The target is an O-methyltransferase domain-containing protein from Schistosomatidae, possibly just one domain of it.

Target sequence: MNIGVYTGYSSLSIAEVLPPDGRVLALDITDEYLKEYCLPAWKMAGVESKIDFRHGPAIQTLQNLIDNGESETFDFAMIDADKENYSNYYKLCLKLVRPRGIIAINNVLRRHRVLGSNDNCPETLGIREMNELIAGDNCVRVSFLGTGDGLTIVVKK

Starting minibinder: GDDDVEVTLRIEEDEDTGTFTASVEDVNGDADVAEIIVADVAQLLNLLAETDPEDRPFIRRVAKILANLIRDQLGIPRLRVRFR

Here is the predicted structure of the unmutated complex.
Amino acid sequence: MNIGVYTGYSSLSIAEVLPPDGRVLALDITDEYLKEYCLPAWKMAGVESKIDFRHGPAIQTLQNLIDNGESETFDFAMIDADKENYSNYYKLCLKLVRPRGIIAINNVLRRHRVLGSNDNCPETLGIREMNELIAGDNCVRVSFLGTGDGLTIVVKK
Amino acid sequence: GDDDVEVTLRIEEDEDTGTFTASVEDVNGDADVAEIIVADVAQLLNLLAETDPEDRPFIRRVAKILANLIRDQLGIPRLRVRFR
């Protein structure tokens, strides 16, 4: 699963390493880049048939999957979207990912300097709330990778 | 680009212990970037080392996904992960 598609690179990166029967569910609030950037790139890489793009609010799509009984049916989830919703995305992904499955959260450090950070910033609050949930959860293992804009890796037990 | 860093990582799996080790197989460009990448891959492998043996193919795929994301975030033309 990939939340936040933009020009399609994250979904492509996931799809390239899938087994022949592997599928990627790709969620984005916009489809502005789908026809011009995503589809051509996915076709050139030979992975277009593996990617299921869904346009719309990702929280609604994720909740509908849970309501339809698809909890614990995903192996891997990538969160790479609006940071103010990271806590909400994490909670939903944690339900949808199987035991021993993995959640990757990108850009956890971007635009948040230690000096001058505003505690009331919605993006900072979203990341902090997610980090507090992870830290308090005995059912997960976590590692933080400090390269680039930061990457948090969560393994569901 | 011709001036960009290119890195190939070697991943060795000890089938007896189920552990992974990461090292630089080849680097062209900034060696400090290569060291950071090795450290991140080592952290990932340590996190995943306690998984079920049936999950090994999945773990290898995740490692490659994350390598591709790191490559793209750093803007380097190549980051290859080789399991041996």

All structures and binding outcomes here are computed predictions, not measurements.

The first candidate changes binder Asp40 to Glu. In helix 1, Asp40 rests against target Leu145 and hydrogen-bonds to Thr147. If tested, this replacement should come out level with its parent, the starting design, which stays. Glu keeps those contacts and also reaches the backbone of Gly146, so either acid seems to suit this target loop.

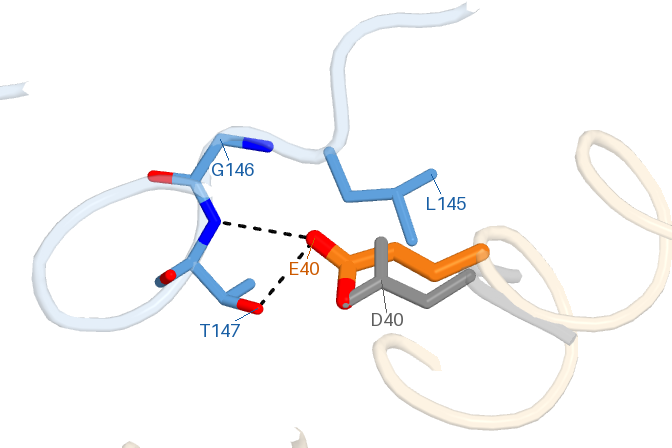
Asp40 to Glu beside target Leu145, Gly146 and Thr147, with the old side chain gray, the new one orange and target residues blue. In every panel, a dashed line is a polar contact in that particular model; the text counts only contacts that most of the models share.

Next come Leu47 to Phe and Asp52 to Ile. Binder Leu47 lies across target strand residues Arg141, Val142, Ser143, Ile153 and Val155, while Asp52, in the following loop, only grazes Arg100. The predicted call is better, and this becomes the parent. Phe covers the same patch with a broader face, and Ile settles against Arg100. Added nonpolar packing probably helps, though this pair cannot tell us which replacement matters more.

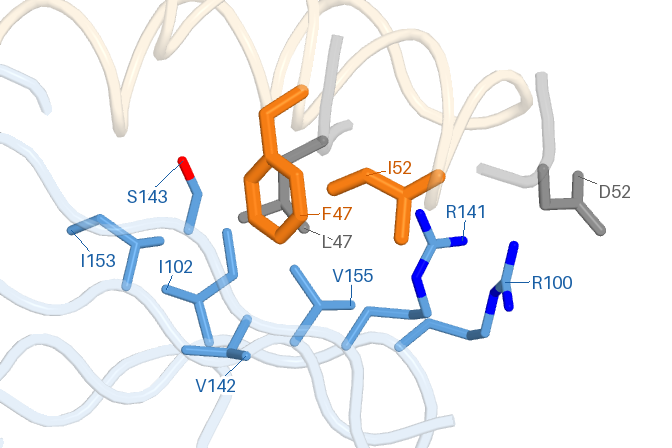
Leu47 to Phe and Asp52 to Ile, with target Arg100, Arg141, Ile153 and Val155.

Now take Leu48 to Gln, Phe58 to Asn and Asn68 to Leu. Binder Leu48 and Phe58 both touch target Ile102, Phe58 also meets Asp75, and Asn68 lies against Ser13. This variant is predicted to be a far weaker binder than the parent and is dropped. It has no reliable modelled placement, so there are no new contacts to read. Making both neighbors of Ile102 polar is a plausible cause, but the replacements are not separated.

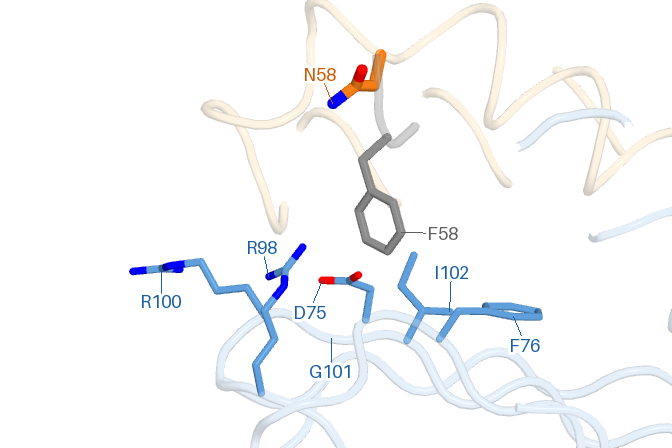
Phe58 to Asn, with target Asp75, Phe76 and Ile102.

Another candidate combines Thr51 to Trp with Lys64 to Tyr. Binder Thr51 touches target Arg141 and Val155 and makes a backbone hydrogen bond to Arg100; Lys64, in helix 2, leans on Val17. The pair should finish about even with the parent, which is kept. Of those partners, Trp holds only Arg141, and Tyr still meets Val17. The big rings apparently find little extra surface to cover.

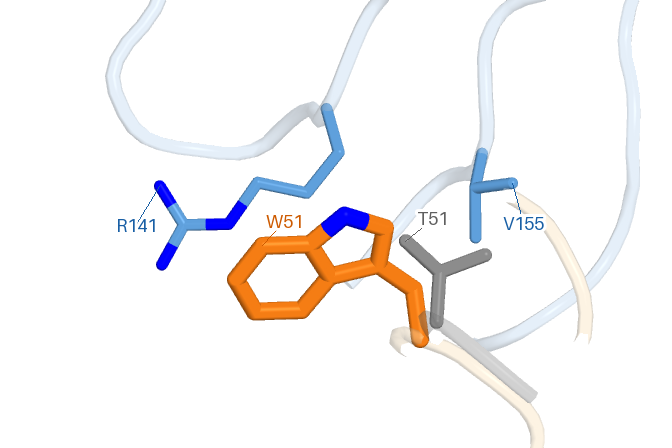
Thr51 to Trp near target Arg141 and Val155.

Pro77 to Lys changes a binder loop residue with no consistent target contact. The computed call is better, and Lys77 is carried forward. Lys makes no lasting contact either, so the interface doesn't explain the gain. Loop flexibility or overall charge might, but that is a guess.

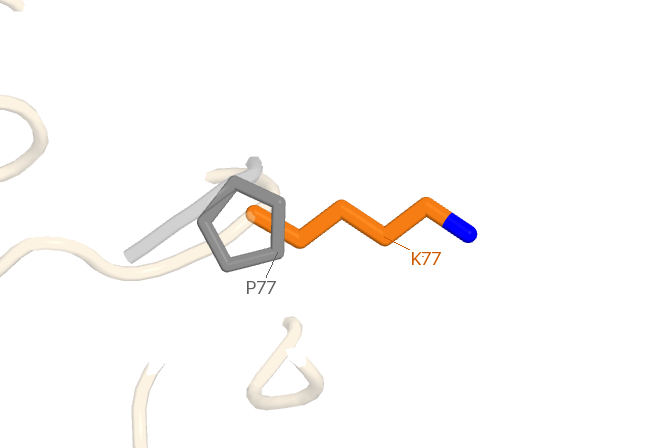
Pro77 to Lys, with no target residue close enough to draw.

The next candidate has Phe47 to Leu, Leu48 to Phe and Glu54 to Leu. In the parent, Phe47 covers the target's strand patch, Leu48 touches Ile102, and Glu54 forms a salt bridge with Arg100. Expect a weaker binder, so the parent stays. Leu47 loses Val142 and Ile153, Phe48 adds Ile153 and Val155, and Leu54 loses contact with the target. Moving the ring one position along seems not to make up for what is given away.

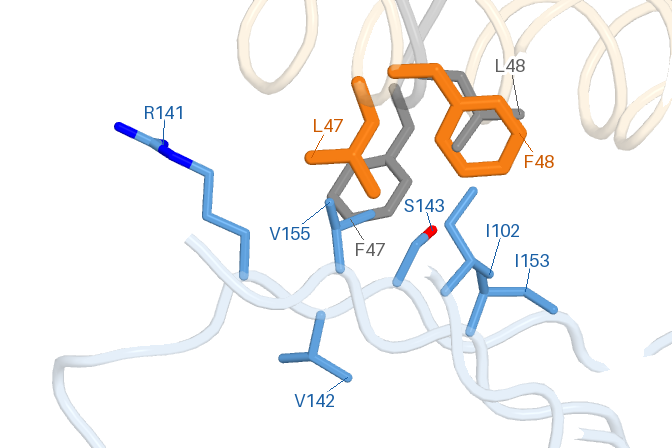
Phe47 to Leu and Leu48 to Phe, with target Ile102, Val142, Ile153 and Val155.

Then we have Glu15 to Pro, Thr51 to Asn and Asp72 to Gln. Binder Glu15 is in a loop without steady target contact, Thr51 touches Arg141 and Val155, and Asp72 brushes Tyr9 and Ser13. If tested, the trio should come out ahead, and it becomes the parent. Pro15 has no regular partner, Asn51 keeps the same ones, and Gln72 only skims Tyr9. Elsewhere, binder Ile52 gains target Ile102 and Val155, and Leu66 gains Ala104. The binder may sit more snugly, but no single replacement can take the credit.

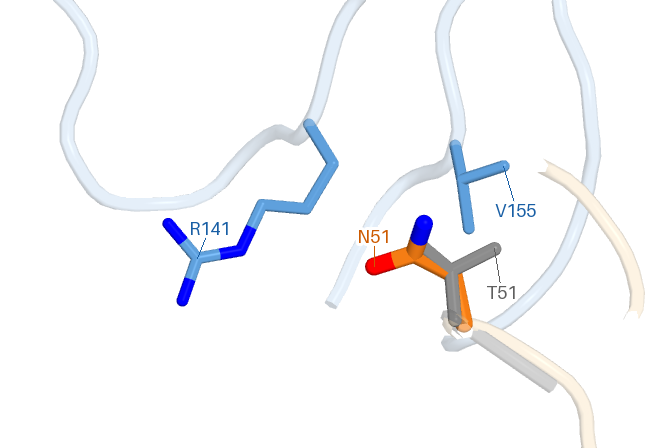
Thr51 to Asn against target Arg141 and Val155.

Arg61 to Trp replaces a helix 2 residue that lies against target Val17 and Pro19 and hydrogen-bonds to the Val17 backbone. The prediction is worse, and Arg stays. Trp touches only Pro19, and the recently gained contacts of binder Ile52 and Leu66 disappear. A rigid, bulky ring may fit this spot less well than a flexible chain.

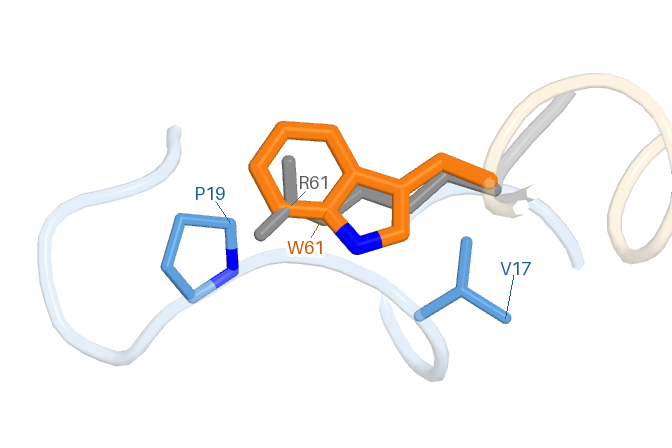
Arg61 to Trp beside target Val17 and Pro19.

Consider Leu66 to Ala with Asn68 to Ala. Binder Leu66 contacts target Ala104 and Leu151, and Asn68 hydrogen-bonds to Ser13. Predicted binding is essentially unchanged, so the parent remains. Ala66 hardly reaches Leu151, while Ala68 meets Tyr9 and hydrogen-bonds to it through the backbone. Helix 1 loses some packing on target Ile102 and Ile153 but gains contacts at Gly146 and Thr147, which may balance things.

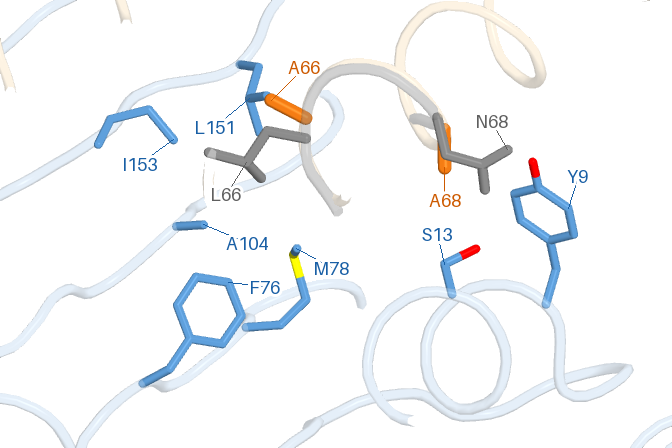
Leu66 to Ala and Asn68 to Ala, with target Tyr9, Ser13, Ala104 and Leu151.

Next are Asp40 to Pro and Leu66 to Arg. Binder Asp40 holds target Leu145 and Thr147, while Leu66 sits on Ala104 and Leu151. This candidate should fall behind the parent and is set aside. Pro only brushes Gly146 and Thr147, Arg keeps just Leu151, and binder Gln43 loses its hydrogen bonds to target Ser143 and Phe144. Proline may disturb helix 1, or the long cation may fit poorly among nonpolar residues; either could be responsible.

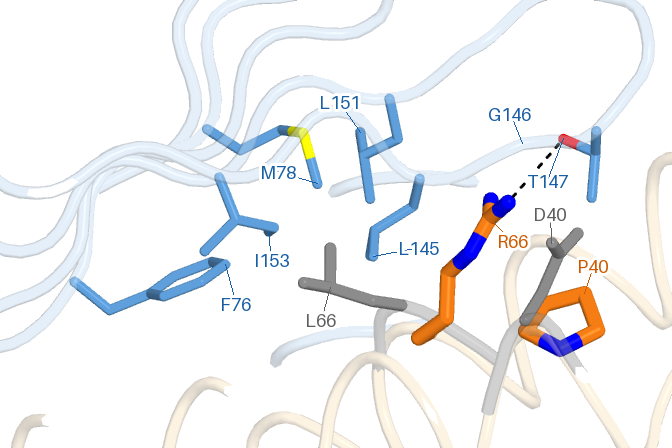
Asp40 to Pro and Leu66 to Arg, with target Leu145, Gly146, Thr147 and Leu151.

Phe58 to His and Arg61 to Glu both fall in helix 2, where Phe58 touches target Asp75 and Ile102, and Arg61 touches Val17 and Pro19. The computed call is worse, leaving the parent in place. His keeps Asp75 but loses Ile102, and Glu lies against Val17 and Leu18 without the backbone hydrogen bond. Binder Ile52 also leaves Ile102, so poorer coverage of that residue may contribute.

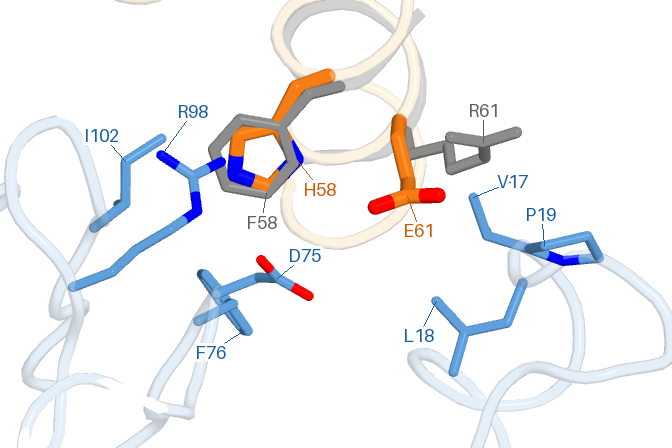
Phe58 to His and Arg61 to Glu, with target Val17, Leu18, Asp75 and Ile102.

Leu66 to Ala now appears alone, trimming the binder side chain that meets target Ala104 and Leu151. The variant is predicted to bind about as well as the parent, which is retained. Ala again only grazes Leu151, and helix 1 makes the same trade of contacts as with the double alanine. Leu66 looks dispensable, and comparing the two candidates suggests Asn68 adds little too.

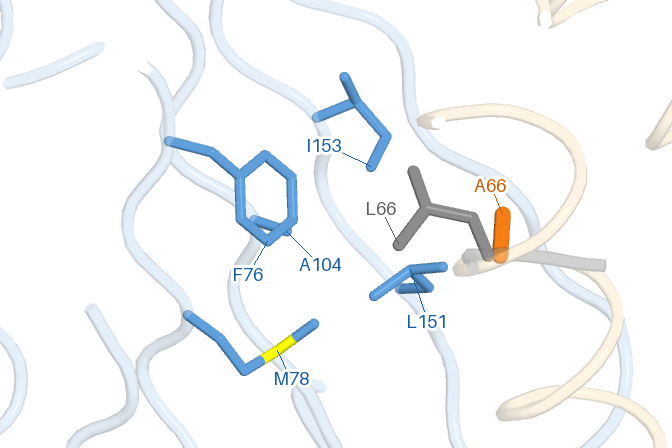
Leu66 to Ala near target Ala104 and Leu151.

Another candidate pairs Phe47 to Gln with Leu66 to Val, changing the binder's ring on the strand patch and its contact with target Ala104 and Leu151. It should come out behind the parent and is not kept. Gln hydrogen-bonds to Ser143 but gives up the ring's packing, Val retains Leu151, and binder Gln43 loses its hold on target Ser143, Phe144 and Leu145. Since position 66 tolerates Ala, losing the ring is the likelier cause.

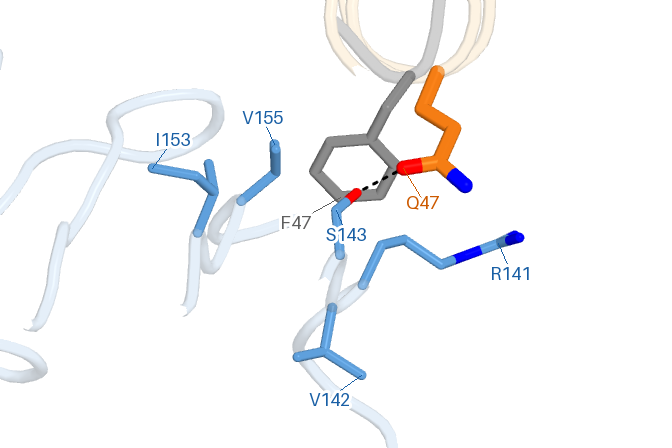
Phe47 to Gln, with target Arg141, Ser143, Ile153 and Val155.

Phe47 to Leu, by itself, restores the starting residue over target Arg141, Val142, Ser143, Ile153 and Val155. The predicted call is far worse, and Phe stays. Leu touches all the same residues, so a list of partners misses the difference. The flat ring probably fills the patch more completely and may help seat binder Ile52 and Leu66, both of which lose contacts here. This isolates Phe47 as important in the current parent.

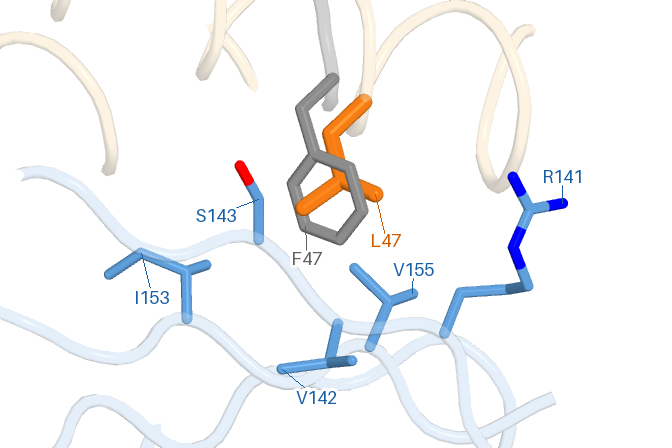
Phe47 to Leu over target Arg141, Val142, Ser143, Ile153 and Val155.

Now combine Phe58 to His, Arg61 to Gln and Leu66 to Glu. The old binder residues meet target Asp75 and Ile102, Val17 and Pro19, and Ala104 and Leu151, respectively. Modelled binding is about the same as the parent's, so nothing is adopted. His keeps both partners this time, Gln preserves the hydrogen bond to the Val17 backbone, and Glu shifts to Leu145. His58 thus seems acceptable in some settings, perhaps when it still covers Ile102.

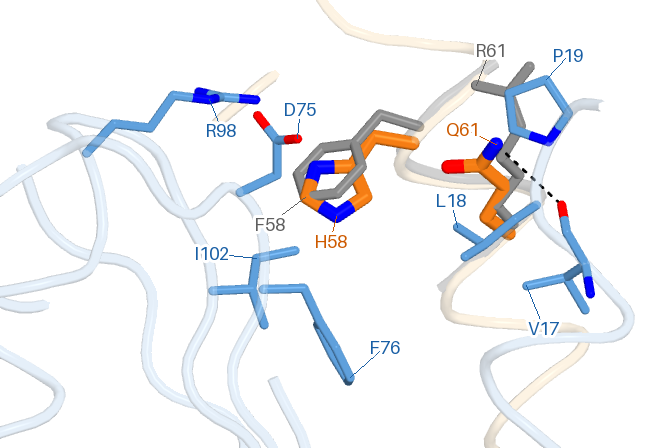
Phe58 to His and Arg61 to Gln, with target Val17, Pro19, Asp75 and Ile102.

Arg61 to Glu, alone, reverses the charge of the binder residue that touches target Pro19 and hydrogen-bonds to Val17. If tested, it should land level with the parent, which stays. Glu still rests on Val17 but loses Pro19 and the hydrogen bond, so neither those nor the positive charge appear essential. Binder Ile52 leaves target Ile102 and Val155 here too, so that loss alone cannot explain the weaker candidates. The earlier setback with His58 and Glu61 points to His58 or the combination.

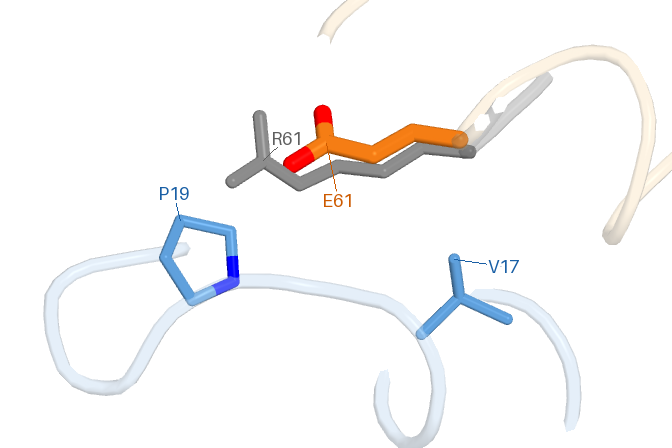
Arg61 to Glu beside target Val17 and Pro19.

Take Phe47 to Tyr with Leu69 to Met. Binder Phe47 covers the strand patch, and Leu69 touches target Met78, Asn106 and Leu151. The prediction is worse, and the parent stands. Met keeps the same partners, while Tyr keeps the packing and adds hydrogen bonds to the target's strand backbone. Burying a hydroxyl may cost more than those bonds return, though Met69 could also be responsible.

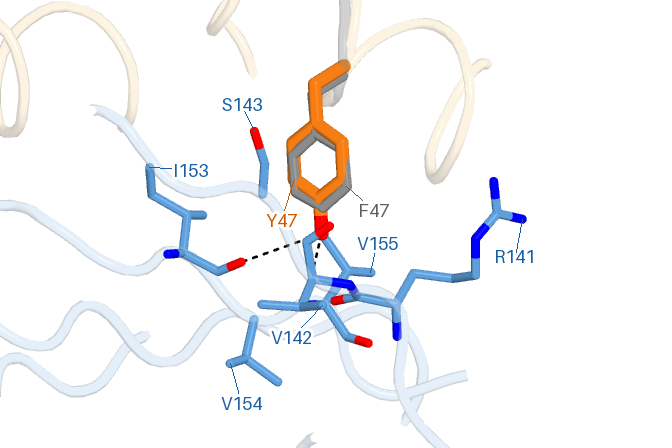
Phe47 to Tyr, with target Arg141, Val142, Ile153 and Val155.

The best design overall carries Glu15 to Pro, Leu47 to Phe, Thr51 to Asn, Asp52 to Ile, Asp72 to Gln and Pro77 to Lys. It is predicted to bind far better than the start, with a confidently modelled interface.

Final sequence: GDDDVEVTLRIEEDPDTGTFTASVEDVNGDADVAEIIVADVAQLLNFLAENIPEDRPFIRRVAKILANLIRQQLGIKRLRVRFR

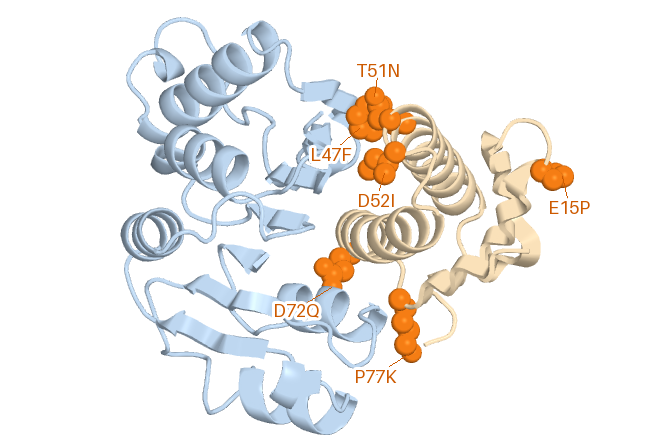
The final complex, with the target pale blue, the binder pale orange and side chains that differ from the start as orange spheres.

For this target, the predictions most clearly favor Phe at binder position 47, covering the strand patch around target Ile153 and Val155. Leu there is strongly disfavored, and candidates containing Gln or Tyr also fall behind. They favor nonpolar side chains around target Ile102, supplied by Leu48, Ile52 and Phe58, although those were changed only in combinations. Binder Val62, Ile65 and Leu69 extend the nonpolar face over target Ile14, Phe76 and Met78, while Asp or Glu at 40 and Gln43 provide hydrogen bonds along the stretch from Ser143 to Thr147.

Binder positions 61, 66 and 68 look more forgiving: 61 accepts flexible polar chains, and the other two accept Ala. Lys77 is favored for reasons the contacts leave open. The predictions argue against Trp61, against pairing Pro40 with Arg66, and against making 48 and 58 polar together. Above all, they favor keeping the nonpolar packing on the target's strands over trading it for extra hydrogen bonds.